# Nanobody design against a DUF6884 domain-containing protein

The target is a DUF6884 domain-containing protein from Bacillales.

Target sequence: MKIALISCTKKKRSYPCAAKEMYESSSLFTKAVAFVEKKGYDDWFILSAKYGLLPKDMVIDPYDVTLNQMKAPEIIAWSEKVFQQLKAIHPTEVDFFAGKKYRHYLIPMLESQGIRCRVPLQGMKIGEQLEFYNKALNEIHS

Starting nanobody, numbered sequentially along the chain: QVQLVESGGGLVQAEGSLRLSCLVSGDIFGVLMMGWYRQAPGKQREFVARILSSGKTQYADSVRGRFTISKDNSKKTLYLQMGSLQPEDTAVYYCRLVSFGEYWGQGTQVTVSS

All structures and binding effects here are computed by a model rather than measured.

## The CDR1 and CDR2 loops

What happens when the first trial mutates the binder's Gly30 to Leu in CDR1?

Prediction: The modelled interface deteriorates. Gly30 only grazes target Pro55 and Met58, while leucine rests against them and target Leu54. Elsewhere, binder Phe100 exchanges target Tyr51 for Lys81, and binder Arg50 loses its hydrogen bond to the backbone of target Ile89. These disturbances may outweigh the added packing.

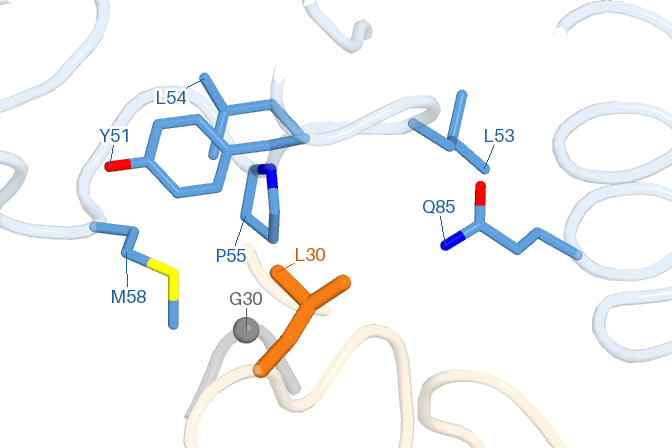
Gly30 to Leu near target Leu54, Pro55 and Met58, with the old side chain gray, the new one orange and target residues blue. Only one of the repeated predictions is pictured each time, with dashes for its possible hydrogen bonds; the text follows the consensus of the predictions, so the two can differ.

How does the binder respond to Leu32 to Pro, also in CDR1?

Prediction: Predicted affinity falls sharply, and the model cannot place the binder reliably. Leu32 lies against a hydrophobic patch formed by target Phe45, Leu53 and Pro55. Proline has less reach and constrains the backbone, so it probably fills this space poorly or bends the loop.

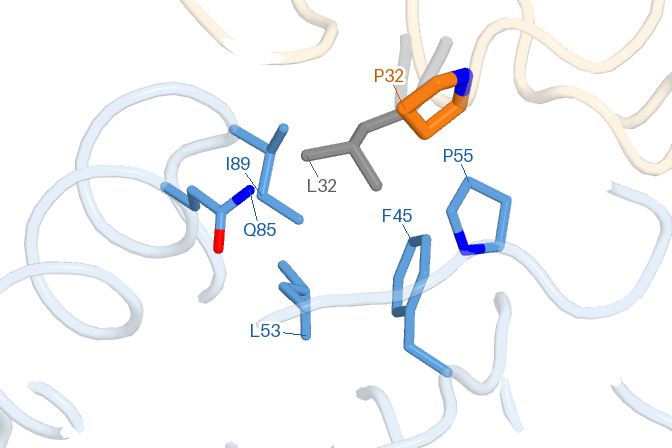
Leu32 to Pro, laid onto the earlier pose, near target Phe45, Leu53 and Pro55.

What does Ser53 to Tyr do in the binder's CDR2?

Prediction: Predicted affinity decreases. Ser53 hydrogen-bonds to Asp43, on a target strand, through both backbone and side chain. Tyrosine gives up those bonds and leans on target Pro55. The binder shifts, picking up target Ile60 and His90 but losing contacts with Ile89 and Asp42. The ring seems too large to keep the serine's bonding geometry.

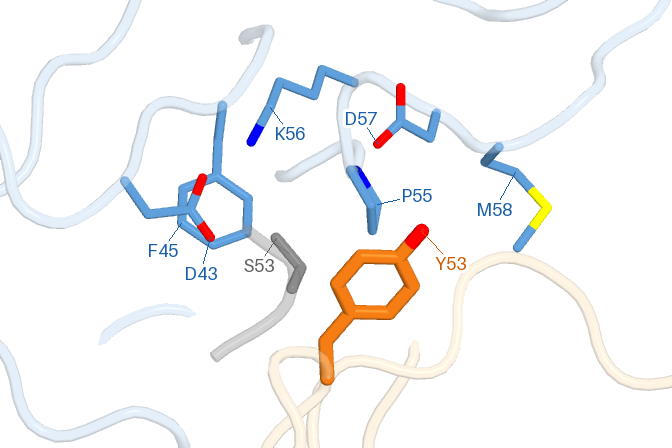
Ser53 to Tyr near target Asp43, Phe45 and Pro55.

What follows from Met33 to Leu in CDR1?

Prediction: The modelled interface improves, and this variant becomes the running best. Like methionine, leucine sits against Ile89 on a target helix, and now the neighbouring binder Leu32 reaches Ile89 too. A branched, less flexible hydrophobic side chain may let this corner settle more snugly.

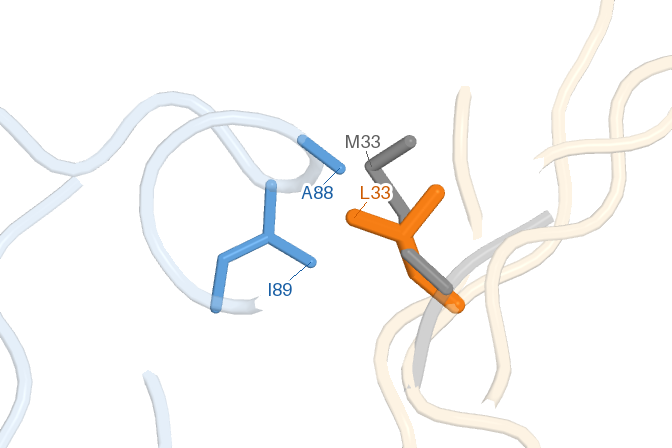
Met33 to Leu beside target Ala88 and Ile89.

## CDR3 and its neighbouring loops

How does the running best fare with Leu33 to Ser in CDR1 and Phe100 to Ile in CDR3?

Prediction: A large decrease in predicted affinity follows, with no dependable binding arrangement. Leu33 had covered target Ile89, and Phe100 had touched target Tyr51. Serine removes hydrophobic bulk and isoleucine removes an aromatic face, but the trial cannot separate their effects.

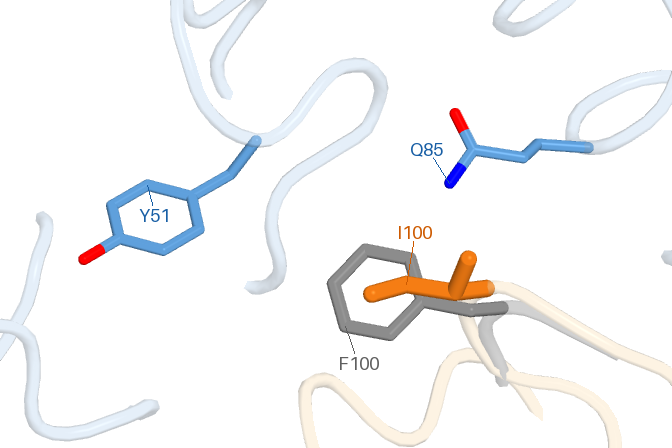
Phe100 to Ile near target Tyr51 and Gln85.

What about Phe100 to Trp on its own?

Prediction: Predicted affinity is essentially unchanged, so the running best keeps Phe100. Tryptophan meets target Tyr51 just as phenylalanine does. There appears to be room for the larger ring, but no new partner for it.

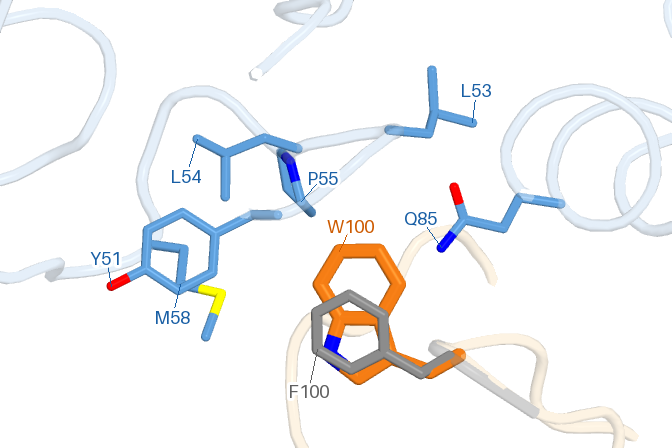
Phe100 to Trp near target Tyr51, Pro55 and Met58.

What is the effect of pairing Ser53 to Lys in CDR2 with Val98 to Phe in CDR3?

Prediction: The modelled interface deteriorates severely, and the binder's position becomes uncertain. Ser53 had bonded to target Asp43, while Val98 had nestled against target Ala88 and Ile89. Lysine complements aspartate in charge but may be too long here, and phenylalanine may crowd the helix. Either could be responsible.

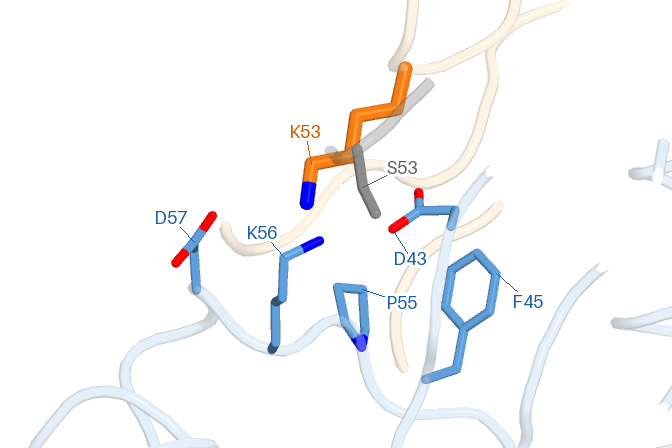
Ser53 to Lys near target Asp43, Phe45 and Lys56.

Where do Val31 to Ile in CDR1 and Leu52 to Val in CDR2 lead?

Prediction: Predicted affinity drops steeply, and no convincing complex emerges. Val31 only brushes target Pro55, whereas Leu52 lies across target Met1, Asp42 and Asp43. Shortening Leu52 could remove support beside the CDR2 hydrogen bonds, although neither mutation is tested alone.

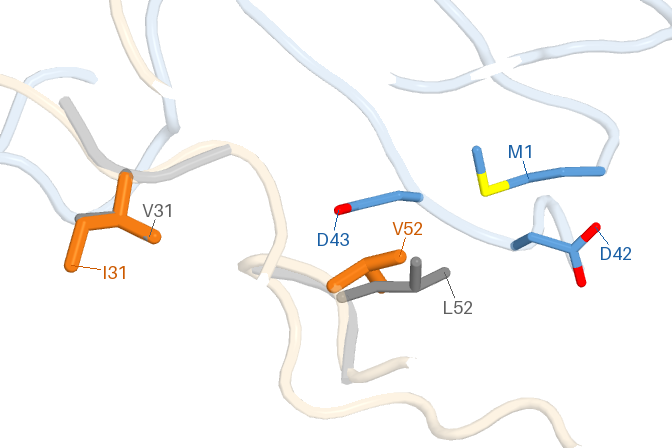
Leu52 to Val and Val31 to Ile, with target Met1, Asp42 and Asp43.

## Around the target's Phe45, Asp43 and Pro55

What comes of mutating the binder's Leu32 to Gln?

Prediction: Predicted affinity falls a long way. Glutamine still touches target Phe45, Pro55 and Ile89, but replaces packing against target Leu53 with a hydrogen bond to its backbone. Binder Val98 also loses contact with Ile89. The new bond probably does not repay the cost of burying a flexible amide among hydrophobic residues.

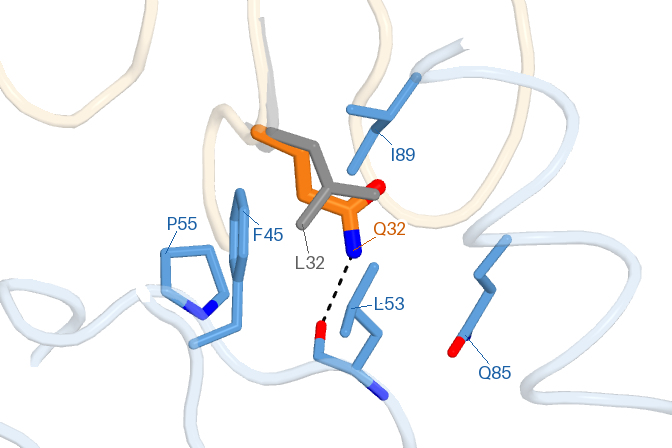
Leu32 to Gln among target Phe45, Leu53, Pro55 and Ile89.

How does Ser54 to Gln affect the CDR2 contacts?

Prediction: The modelled interface deteriorates. Ser54 hydrogen-bonds to the backbone of target Asp42 and uses its own backbone to bond to target Asp43. Glutamine lies against target Asp43 and Lys56 but keeps none of these bonds, suggesting that its polar group sits too far out.

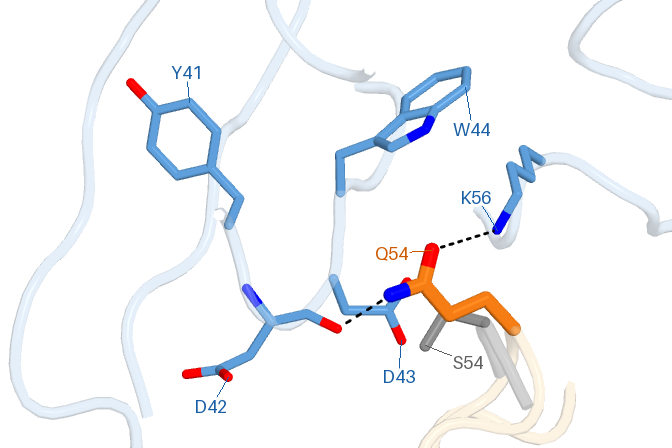
Ser54 to Gln near target Asp42, Asp43 and Lys56.

What results from Ser53 to Ala in CDR2 together with Ser99 to Asp in CDR3?

Prediction: There is a steep fall in predicted affinity, and the model finds no trustworthy placement. Alanine lacks the hydroxyl that Ser53 offers target Asp43. Aspartate adds a charge where Ser99 had only skimmed target Gln85. The missing hydroxyl is a plausible cause, but the charge may matter too.

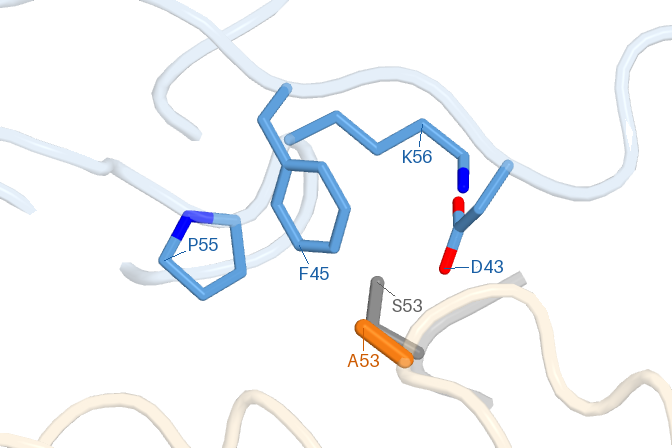
Ser53 to Ala near target Asp43, Phe45 and Lys56.

What if CDR1 takes both Gly30 to Asp and Val31 to Lys?

Prediction: Predicted affinity decreases greatly, leaving the complex poorly defined. Both original residues make only glancing contact with target Pro55, and Gly30 also with Met58, so lost contacts explain little. Charges beside this nonpolar surface, or the loss of glycine's flexibility, could be the cause.

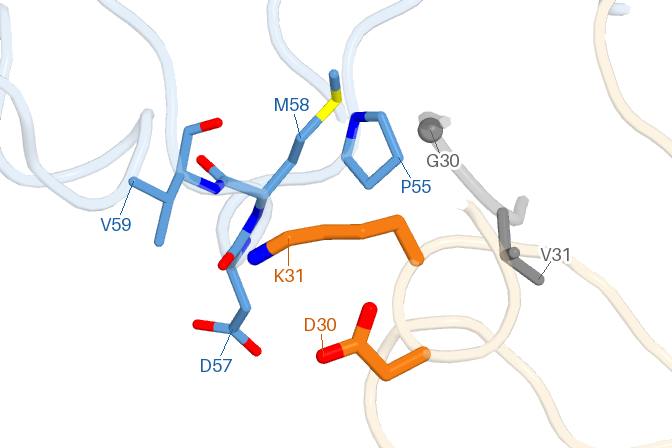
Gly30 to Asp and Val31 to Lys, laid onto the earlier pose, near target Pro55, Asp57 and Met58.

How does Ser53 to Thr turn out in CDR2?

Prediction: Predicted affinity rises, and Thr53 joins Leu33 in the running best. Threonine keeps the backbone and side-chain hydrogen bonds to target Asp43 and also bonds to target Lys56, although binder Phe100 loses touch with target Tyr51. Unlike the other replacements tried here, it keeps a hydroxyl close to the backbone, and its methyl group may help hold that hydroxyl in place.

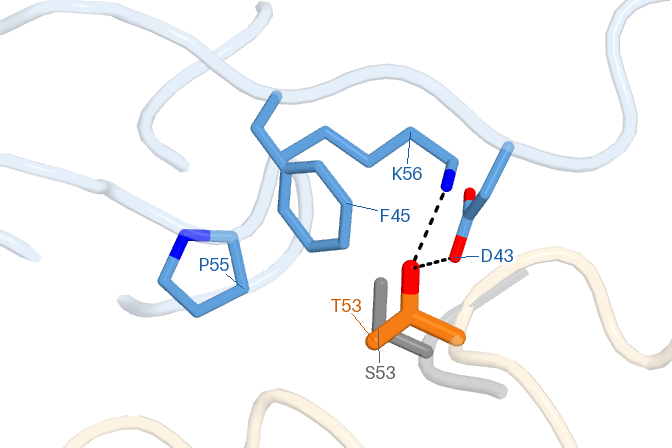
Ser53 to Thr beside target Asp43, Phe45 and Lys56.

## The target's helix and loop contacts

What does Leu32 to His in CDR1 do to the running best?

Prediction: Predicted affinity decreases. Histidine keeps leucine's contacts with target Phe45, Leu53 and Pro55 and hydrogen-bonds to the Leu53 backbone, but does not reach Ile89. Binder Thr53 gains target Phe45, and binder Phe100 gains target Tyr51 and Pro55. With so much gained, the contacts do not readily explain the decline.

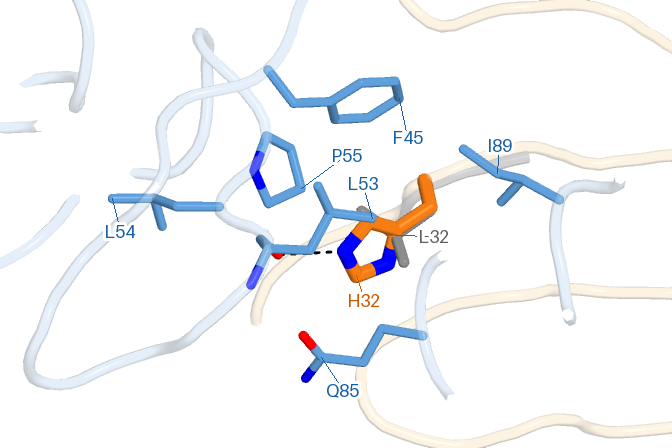
Leu32 to His among target Phe45, Leu53, Pro55 and Ile89.

And what happens with Leu33 to Trp in the same loop?

Prediction: The modelled interface deteriorates drastically, with no reliable docking of the binder. Leucine fits against target Ile89, as methionine did before it. Tryptophan is also hydrophobic, but its broad, rigid ring system is probably too bulky for the space beside the helix.

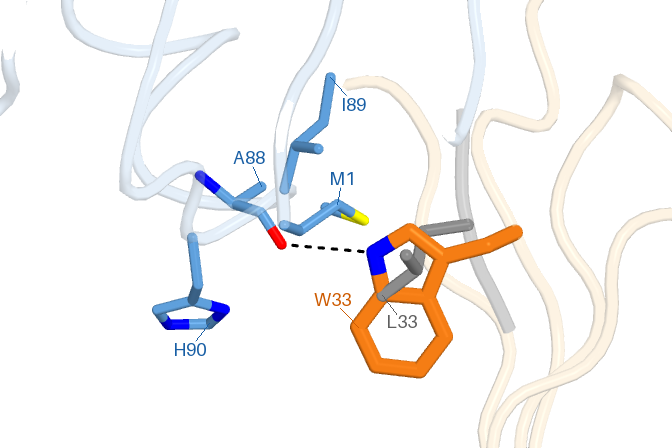
Leu33 to Trp near target Ala88, Ile89 and His90.

What is the outcome of combining Phe29 to Ser with Leu32 to His in CDR1?

Prediction: Predicted affinity increases greatly, and both mutations enter the running best. Phe29 had only grazed target Met58, and serine just brushes target Asp57. His32 again lies against target Phe45, Leu53 and Pro55, bonds to the Leu53 backbone and gives up Ile89. Binder Thr53 now packs against target Asp43 and Phe45, and binder Phe100 regains target Tyr51.

Since His32 alone lowered predicted affinity, Ser29 makes the difference in this pairing, though it is never tested with Leu32. The contacts do not show why. Removing a largely unused hydrophobic ring might let CDR1 settle better around the histidine.

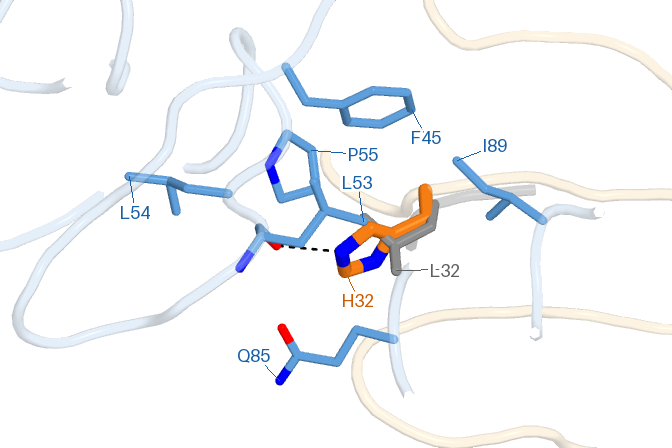
Leu32 to His near target Phe45, Leu53 and Pro55.

How does the binder fare with Ser54 to Ala in CDR2?

Prediction: Predicted affinity falls heavily, and the binder no longer has a well-defined position. Ser54 had bonded to target Asp43 and to the backbone of Asp42. Alanine is nearly the same size but has no hydroxyl. Together with the glutamine result, this suggests that the site needs a hydrogen-bonding group on a short side chain.

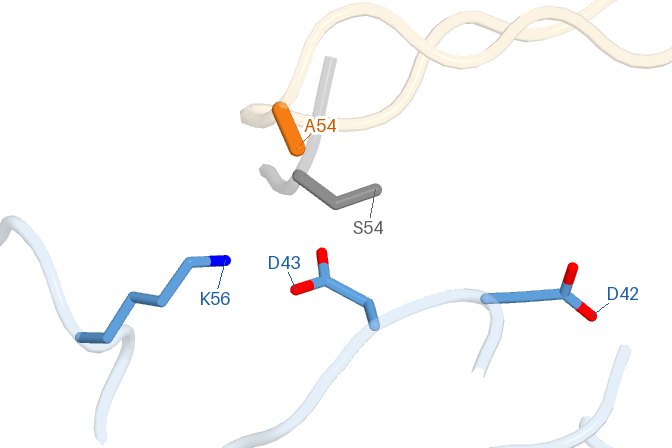
Ser54 to Ala beside target Asp42, Asp43 and Lys56.

## The complex as a whole

The best design overall carries Phe29 to Ser, Leu32 to His, Met33 to Leu and Ser53 to Thr. Its predicted affinity is far higher than that of the starting nanobody, and its interface is modelled with confidence.

Final sequence: QVQLVESGGGLVQAEGSLRLSCLVSGDISGVHLMGWYRQAPGKQREFVARILTSGKTQYADSVRGRFTISKDNSKKTLYLQMGSLQPEDTAVYYCRLVSFGEYWGQGTQVTVSS

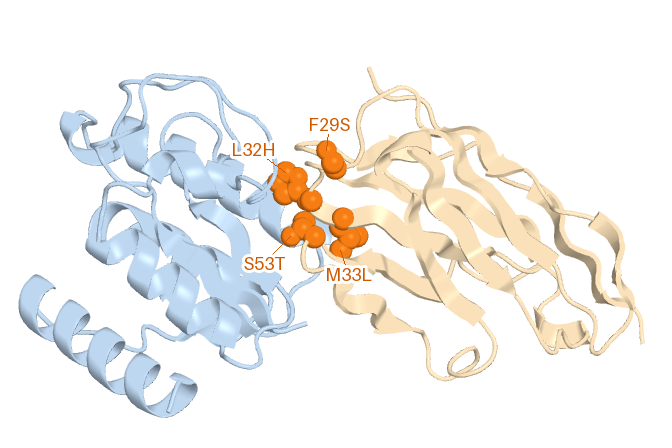
The whole final complex, with the target pale blue, the binder pale orange and the side chains that differ from the start as orange spheres.

What does this target want from a binder?

At target Asp42 and Asp43, the predictions favor small hydroxyl side chains in CDR2, namely Thr53 and Ser54. Beside them, binder Leu52 provides packing and binder Lys56 forms a salt bridge with target Asp42.

At the target's helix, they favor a medium-sized hydrophobic residue, Leu33, against Ile89. Binder Val98 also covers target Ala88 and Ile89, while binder Arg96 bonds to the Ala88 backbone. On the patch of target Phe45, Leu53 and Pro55, binder position 32 needs a side chain that packs well: leucine serves, and histidine does better only when paired with Ser29. Facing target Tyr51, phenylalanine and tryptophan do about equally well at binder position 100.

The predictions disfavor leucine at binder position 30, proline or glutamine at 32, tryptophan at 33, and bulk or loss of the hydroxyl at 53 and 54. Added charges also fare poorly, although they are tried only in paired mutations.